Client: The target is a Rab-GAP TBC domain-containing protein from Protostomia: MMGLLSNMLKTKDIDIYEHLKSQELHPQYYSFRSLTLLLSQEFSLPDVLRIWDSVFLDEQRFNFLIKICCSMILIQREAILENDFASNVKLLQNYPRIDINVVITYAVSLA

The starting binder is a nanobody: QVQLQESGGGLVQPGGSLRLSCAASGTSFLSDVTGWYRQAPGKERELVASIVNSKVTNYAESVEGRFTISRDNVKNTLYLQMNSLKPEDTAMYYCRDYRRNSWGQGTQVTVSS

Predicted structure:
Amino acid sequence: MMGLLSNMLKTKDIDIYEHLKSQELHPQYYSFRSLTLLLSQEFSLPDVLRIWDSVFLDEQRFNFLIKICCSMILIQREAILENDFASNVKLLQNYPRIDINVVITYAVSLA
Amino acid sequence: QVQLQESGGGLVQPGGSLRLSCAASGTSFLSDVTGWYRQAPGKERELVASIVNSKVTNYAESVEGRFTISRDNVKNTLYLQMNSLKPEDTAMYYCRDYRRNSWGQGTQVTVSS
């Protein structure tokens, strides 16, 4: 699980990967929390928990979840490459407001 | 501070069409991740359509088949073609650039007989 997001970042954008690696920043520690908060804008908490249970039991849904998390990072490319460690932690912890469908559209475009 | 400018709104009868445009001001360029939102009186702002890399689109269910989002990279302009307009499409329409986290000022669309 932890290596899947990092490997996808490396494949899709080596500059972001190397920048975050040089900062010893591990985006997986923040991505699922940020995605959970994004989903809770549209679903009740019980429904979000059911979504997570379903995702962890299904390899294809889990791989798409990783693609969604990667897309959230890639969308912020310009800020990430300019920021120091502390600024990037804040950015990933307090991800800018976005509709999940925009993130999904971006994730589809990566295919 | 406003970086985006919408145009093309107006008053139109049910069943009519409008084409909205959004351009970045000055020498700025729209990014590859953009979309259209709308806000009707008394309602929250909602996503209408989004486009990534000028090709991959997403539409709200209420507008799918009637609206088309597109991008002209030469003119650096984002479009929303709105066909078969209904009174419930009446709203202020905004464009957004997600990489810049910026919004336009909005253009009013009113659909009424």

Where do they meet?

Consultant: The site is mostly helical, spanning the target's Leu74, Ile75 and Glu78 and a stretch from Asn101 to Ser109, with Ile98 and Asp99 in a loop. All three nanobody CDR loops reach it, as do framework residues Tyr37 and Leu47. Numbering runs sequentially along each chain, without an antibody scheme. Every complex here is a model, and every binding outcome a prediction drawn from it.

Client: Take the starting nanobody as the parent. What about glycine in place of its Asn53 and methionine in place of its Asn101?

Consultant: Asn53 grazes the target's Ser109, while Asn101 rests on the target's Pro96. This mutant is expected to hurt binding badly, and has no reliable pose. Glycine may loosen CDR2, or methionine may fit poorly.

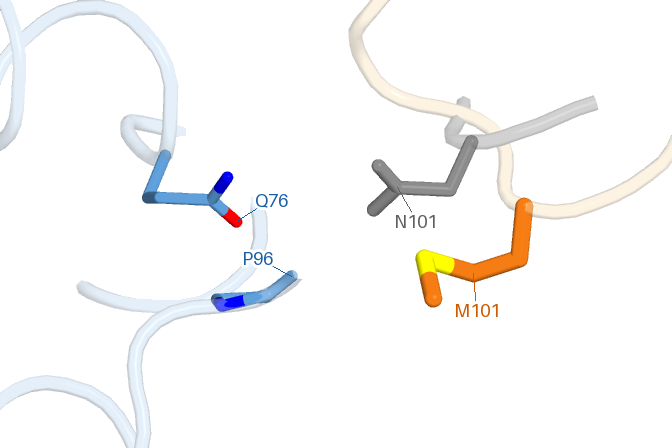
Methionine in place of binder Asn101 near target Gln76 and Pro96, with the old side chain gray, the new orange and the target blue. Throughout, dashed lines are the polar contacts of just the one model drawn; the text counts only contacts that most of the models share.

Client: Phenylalanine in place of Tyr98, with glutamine in place of Arg99?

Consultant: In CDR3, Tyr98 packs against the target's Ile98 and Val102. Arg99 hydrogen-bonds to target Tyr106 and the backbone of Leu74 and Ile75. The pair is expected to help, and becomes the parent. Phe98 keeps the same partners, while Gln99 bonds to the Leu74 backbone and leans on Ile75. Binder Arg96 loses its bond to the backbone of target Arg97. Shedding a hydroxyl may suit the greasy patch, though either edit could be responsible.

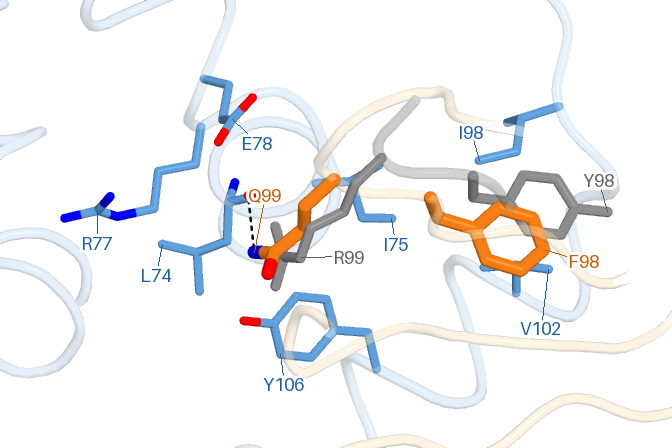
Phenylalanine and glutamine in place of binder Tyr98 and Arg99, near target Leu74, Ile75, Ile98 and Val102.

Client: Serine in place of Val52, and arginine back in place of Gln99?

Consultant: Val52, in CDR2, lies against the target's Thr105, Tyr106 and Ser109; Gln99 touches its Leu74 and Ile75. These edits are expected to hurt severely, leaving no dependable pose. The starting design accommodates arginine, so I suspect lost nonpolar packing at 52.

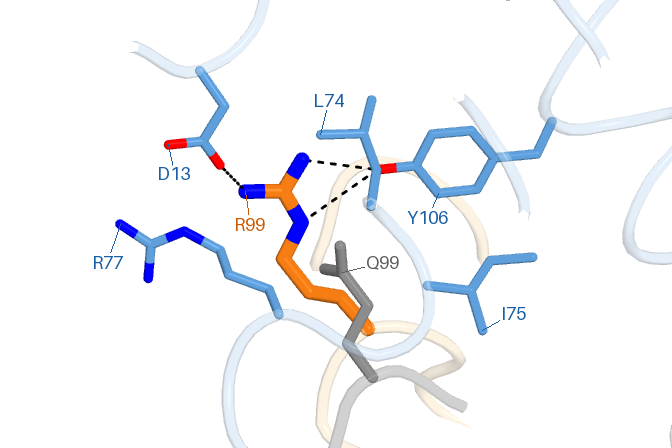
Arginine in place of binder Gln99, near target Leu74, Ile75 and Tyr106.

Client: What about isoleucine in place of Val52 and tyrosine in place of Phe98?

Consultant: Val52 sits on that same helix, and Phe98 covers the target's Ile98 and Val102. Together they are expected to hurt a great deal, and the placement becomes uncertain. Isoleucine's extra carbon may crowd the helix, or the restored hydroxyl may be costly.

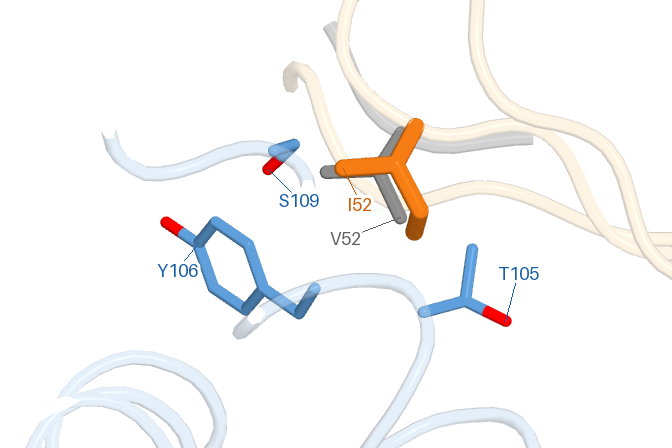
Isoleucine in place of binder Val52, beside target Thr105, Tyr106 and Ser109.

Client: Threonine in place of Val33, with lysine in place of Arg100?

Consultant: Val33, in CDR1, touches target Tyr106, and Arg100 forms a salt bridge with target Glu78. The mutant is expected to hurt sharply, with no convincing complex. Threonine puts a hydroxyl into a nonpolar contact, and lysine keeps the charge but lacks arginine's broad hydrogen-bonding tip. Either might matter.

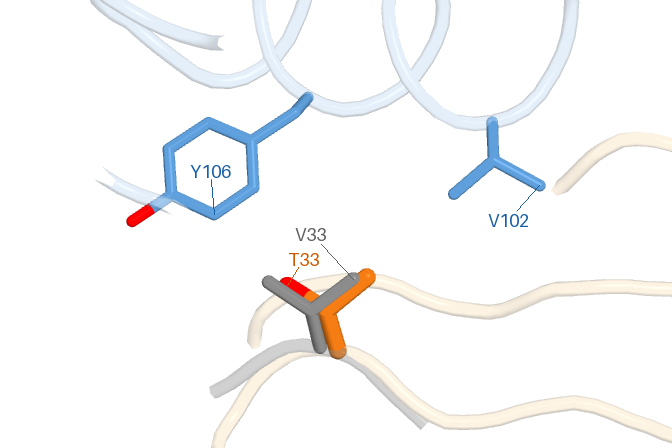
Threonine in place of binder Val33, near target Val102 and Tyr106.

Client: Leucine in place of Asn53 and threonine in place of Asn58?

Consultant: In this parent, Asn53 hydrogen-bonds to the target's Ser109, and Asn58 rests against its Thr105. I expect the combination to hurt heavily; no firm pose emerges. Leucine's side chain cannot make that bond, and branched threonine may sit awkwardly.

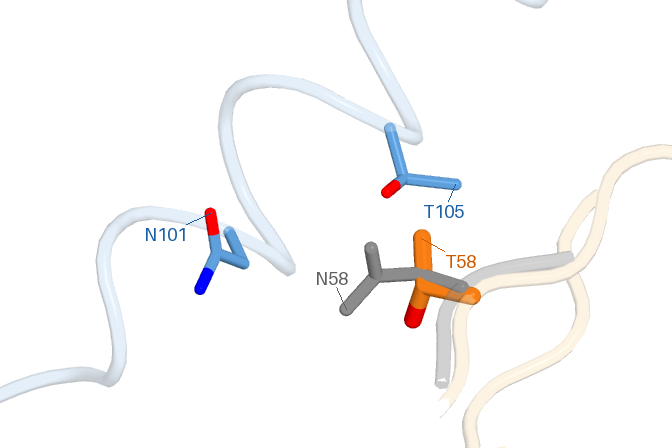
Threonine in place of binder Asn58, near target Asn101 and Thr105.

Client: How about arginine in place of Ser50 and serine in place of Val52?

Consultant: Ser50 only brushes the target's Val102 and Thr105, beside Val52's packing on the helix. This is expected to hurt greatly, and the nanobody finds no clear position. Arginine may need more room than exists, while serine again strips away nonpolar surface.

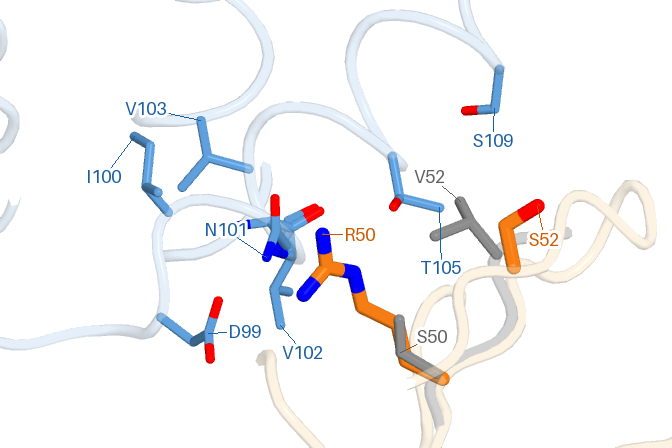
Arginine and serine in place of binder Ser50 and Val52, overlaid on the parent's pose near target Val102, Thr105 and Ser109.

Client: Lysine in place of Thr57, plus phenylalanine in place of Arg100?

Consultant: Thr57 has a glancing contact with target Thr105, and Arg100 pairs with target Glu78. The edits are expected to hurt substantially, without a trustworthy pose. An uncharged ring cannot form the salt bridge, which is a plausible cause.

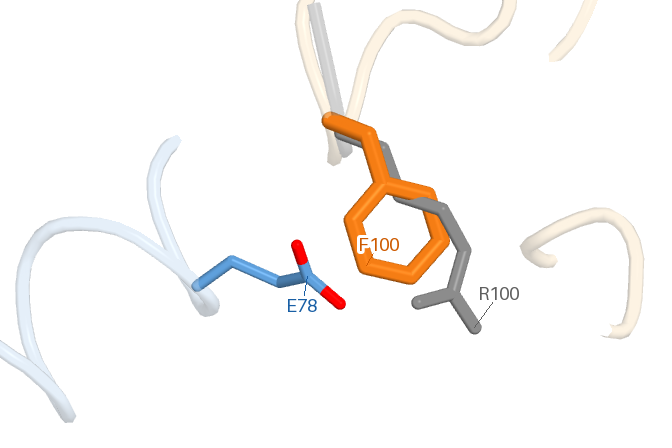
Phenylalanine in place of binder Arg100, overlaid on the parent's pose near target Glu78.

Client: And serine in place of Thr57 with valine in place of Arg100?

Consultant: The same target contacts are involved, Thr105 and Glu78. This too is expected to hurt badly, with the pose unresolved. Serine is a mild edit, so suspicion falls on valine, which has neither arginine's reach nor its charge.

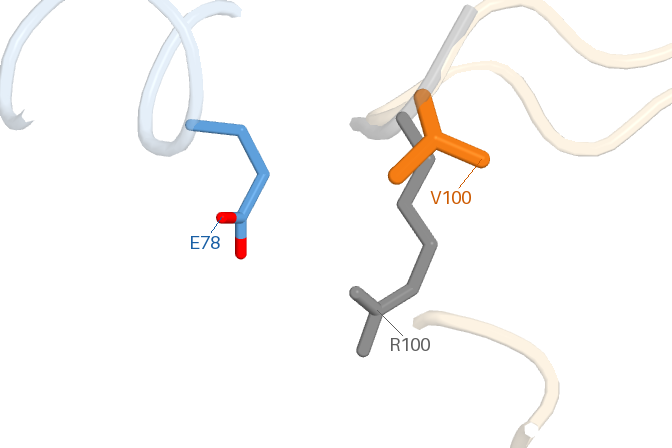
Valine in place of binder Arg100, near target Glu78.

Client: Proline in place of Val56, and asparagine in place of Gln99?

Consultant: Val56 lies across the target's Thr105, Val108 and Ser109, while Gln99 reaches its Leu74 backbone. The pair is expected to hurt markedly and gives no credible pose. Proline may distort CDR2, and the shorter asparagine may fall short of Leu74.

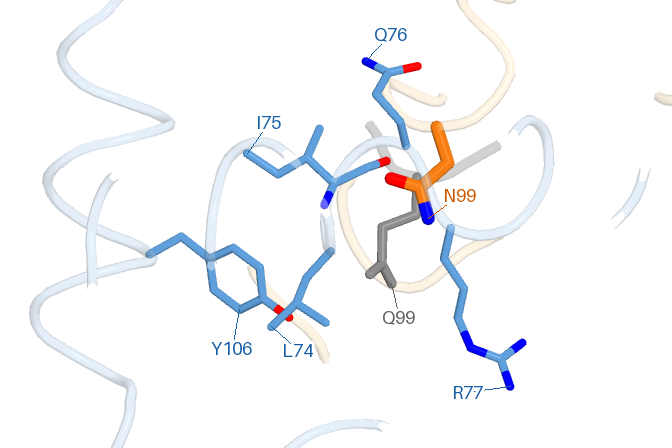
Asparagine in place of binder Gln99, near target Leu74 and Ile75.

Client: What of proline in place of Asp32 and isoleucine in place of Val52?

Consultant: Asp32 has no consistent target contact here; Val52 meets target Thr105, Tyr106 and Ser109. Expect this to hurt severely, with no settled arrangement. Isoleucine's recurrence suggests a tight space at 52, but proline could also reshape CDR1.

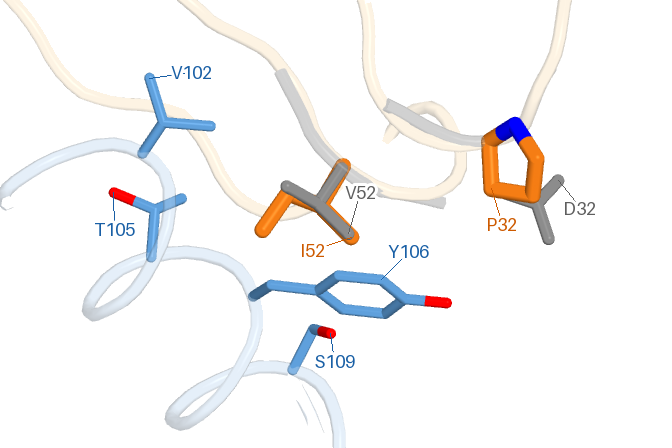
Proline and isoleucine in place of binder Asp32 and Val52, overlaid on the parent's pose near target Thr105, Tyr106 and Ser109.

Client: Alanine in place of Ser50, with tryptophan in place of Gln99?

Consultant: Ser50 skims the target's Val102 and Thr105, and Gln99 sits against its Leu74 and Ile75. The mutant is expected to hurt a lot, and its pose is unreliable. A bulky, rigid indole may not fit where a slender chain does.

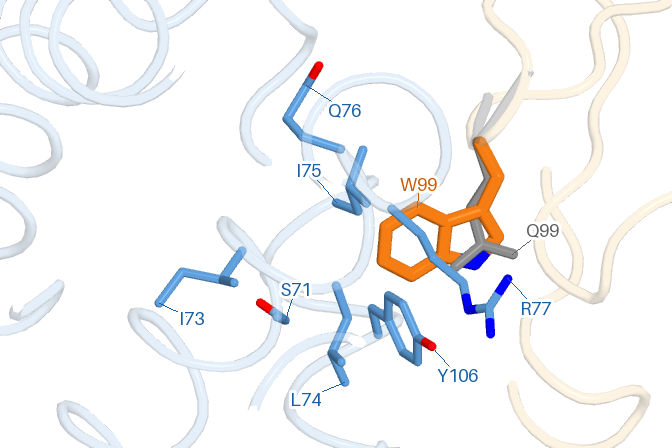
Tryptophan in place of binder Gln99, overlaid on the parent's pose near target Leu74, Ile75 and Tyr106.

Client: Leucine in place of Thr57 and tyrosine in place of Gln99?

Consultant: Thr57 hardly meets target Thr105, whereas Gln99 bonds to the backbone of target Leu74. These are expected to hurt strongly, again leaving the complex undefined. Rings may be unwelcome at 99, although leucine could contribute.

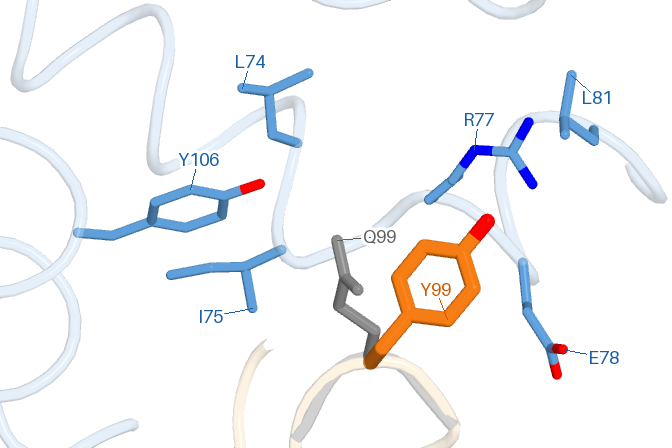
Tyrosine in place of binder Gln99, near target Leu74, Ile75 and Tyr106.

Client: Suppose we put asparagine in place of both Val52 and Gln99?

Consultant: Val52 packs along the target helix around Tyr106, and Gln99 against target Ile75. That is expected to hurt greatly, with no well-defined pose. Asparagine may be too polar for the first position and too short for the second.

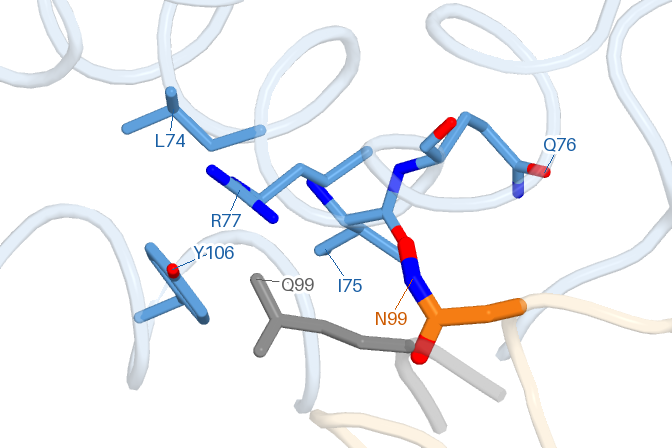
Asparagine in place of binder Gln99, beside target Leu74, Ile75 and Tyr106.

Client: Tyrosine in place of both Val52 and Phe98?

Consultant: Val52 faces the target's Thr105, Tyr106 and Ser109, and Phe98 its Ile98 and Val102. The mutant is expected to hurt badly and cannot be placed with confidence. Tyr98 is tolerated in the starting design, so excess bulk at 52 seems likelier.

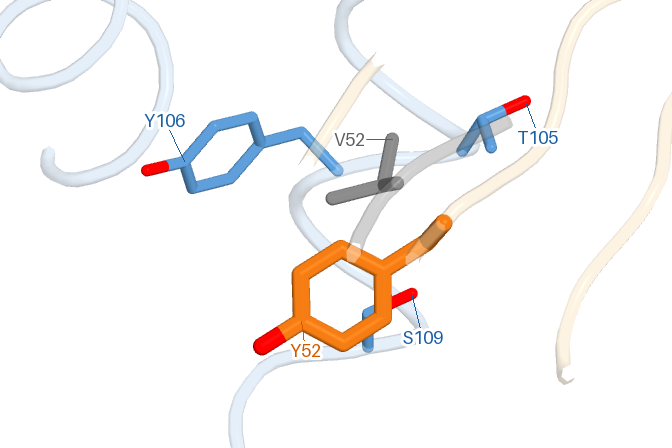
Tyrosine in place of binder Val52, near target Thr105, Tyr106 and Ser109.

Client: Threonine in place of Val56, with tyrosine in place of Arg100?

Consultant: Val56 touches target Thr105, Val108 and Ser109, and Arg100 engages target Glu78. I expect these to hurt heavily, and no dependable complex forms in the model. Tyrosine forfeits the charge pairing, while threonine may weaken the nonpolar packing.

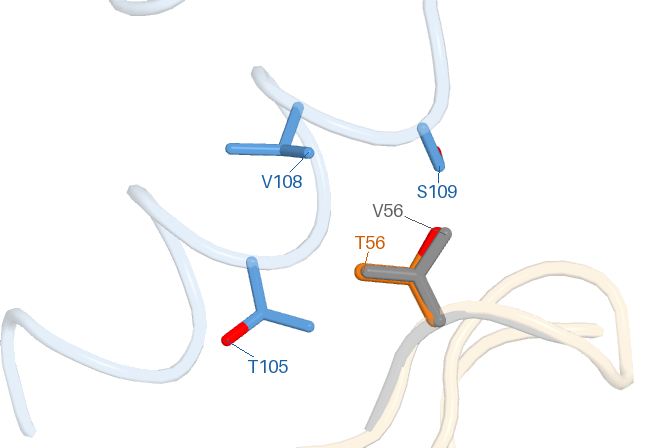
Threonine in place of binder Val56, overlaid on the parent's pose near target Thr105, Val108 and Ser109.

Client: Isoleucine in place of Val33, and aspartate in place of Asn58?

Consultant: Val33 leans on the target's Tyr106, and Asn58 on its Thr105. This mutant is expected to help, and takes over as the parent. Ile33 reaches Val102 as well as Tyr106, while Asp58 stays on Thr105. Binder Asp32 now packs against and hydrogen-bonds to Tyr106, and binder Tyr37 regains a hydrogen bond to target Asp99. The larger hydrophobic side chain may fill a gap, though aspartate's share cannot be separated.

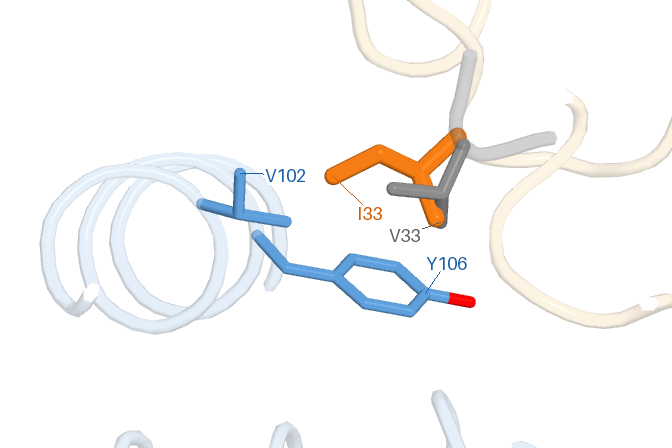
Isoleucine in place of binder Val33, near target Val102 and Tyr106.

Client: Threonine in place of Ser54, with lysine in place of Gln99?

Consultant: Ser54 makes no lasting target contact. Gln99 packs against target Ile75 and, in this parent, hydrogen-bonds to Tyr106 as well as the Leu74 backbone. The pair is expected to help, and both edits are kept. Thr54 likewise has no stable partner. Lys99 retains the Ile75 and Tyr106 contacts but drops the Leu74 bond. Its long, flexible chain may suit the spot, but the contacts don't explain the gain.

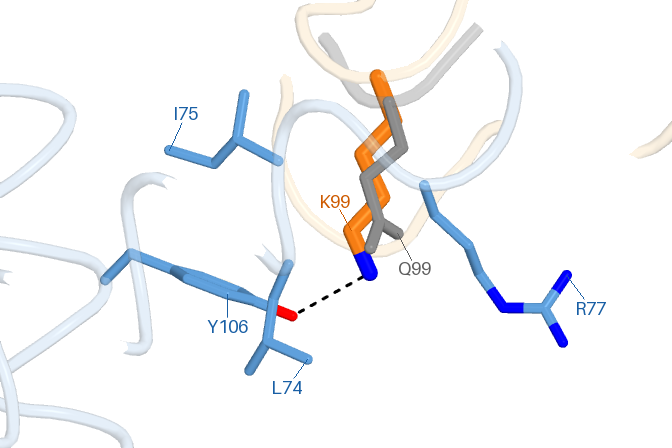
Lysine in place of binder Gln99, near target Leu74, Ile75 and Tyr106.

Client: Which design comes out best overall?

Consultant: That one, carrying Ile33, Thr54, Asp58, Phe98 and Lys99. It is predicted to bind far better than the start, with moderate confidence in the modelled interface.

Its sequence is: QVQLQESGGGLVQPGGSLRLSCAASGTSFLSDITGWYRQAPGKERELVASIVNTKVTDYAESVEGRFTISRDNVKNTLYLQMNSLKPEDTAMYYCRDFKRNSWGQGTQVTVSS

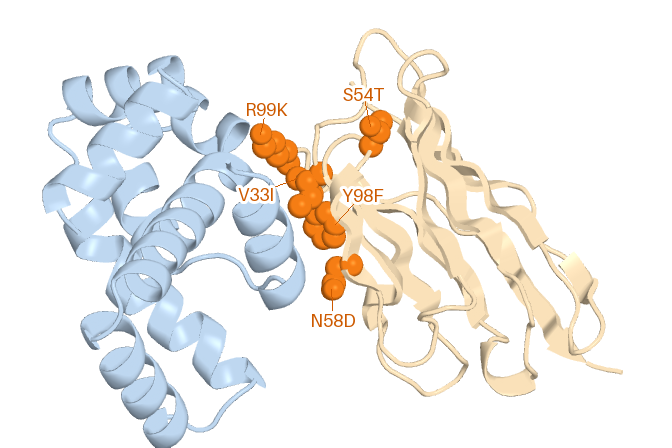
The final complex, with the target pale blue, the binder pale orange and side chains that differ from the start as orange spheres.

Client: So what does this target want from a binder?

Consultant: The predictions favor hydrophobic packing along the target helix from Val102 to Ser109, supplied by the binder's Ile33, Leu47, Val52, Val56 and Phe98, with Asp58 resting on target Thr105. Around that, they favor polar partners: Asp32 for target Tyr106, Tyr37 for target Asp99, and Arg100 for target Glu78. Binder position 99 seems to need a long, flexible chain with a polar tip, such as lysine or glutamine, lying against target Ile75.

They argue against replacing the binder's Val52 or Arg100, putting asparagine or an aromatic ring at 99, or introducing proline at 32 or 56. Because the edits all come in pairs, these preferences are inferences, firmest where different mutants repeat the pattern, as at 52 and 100.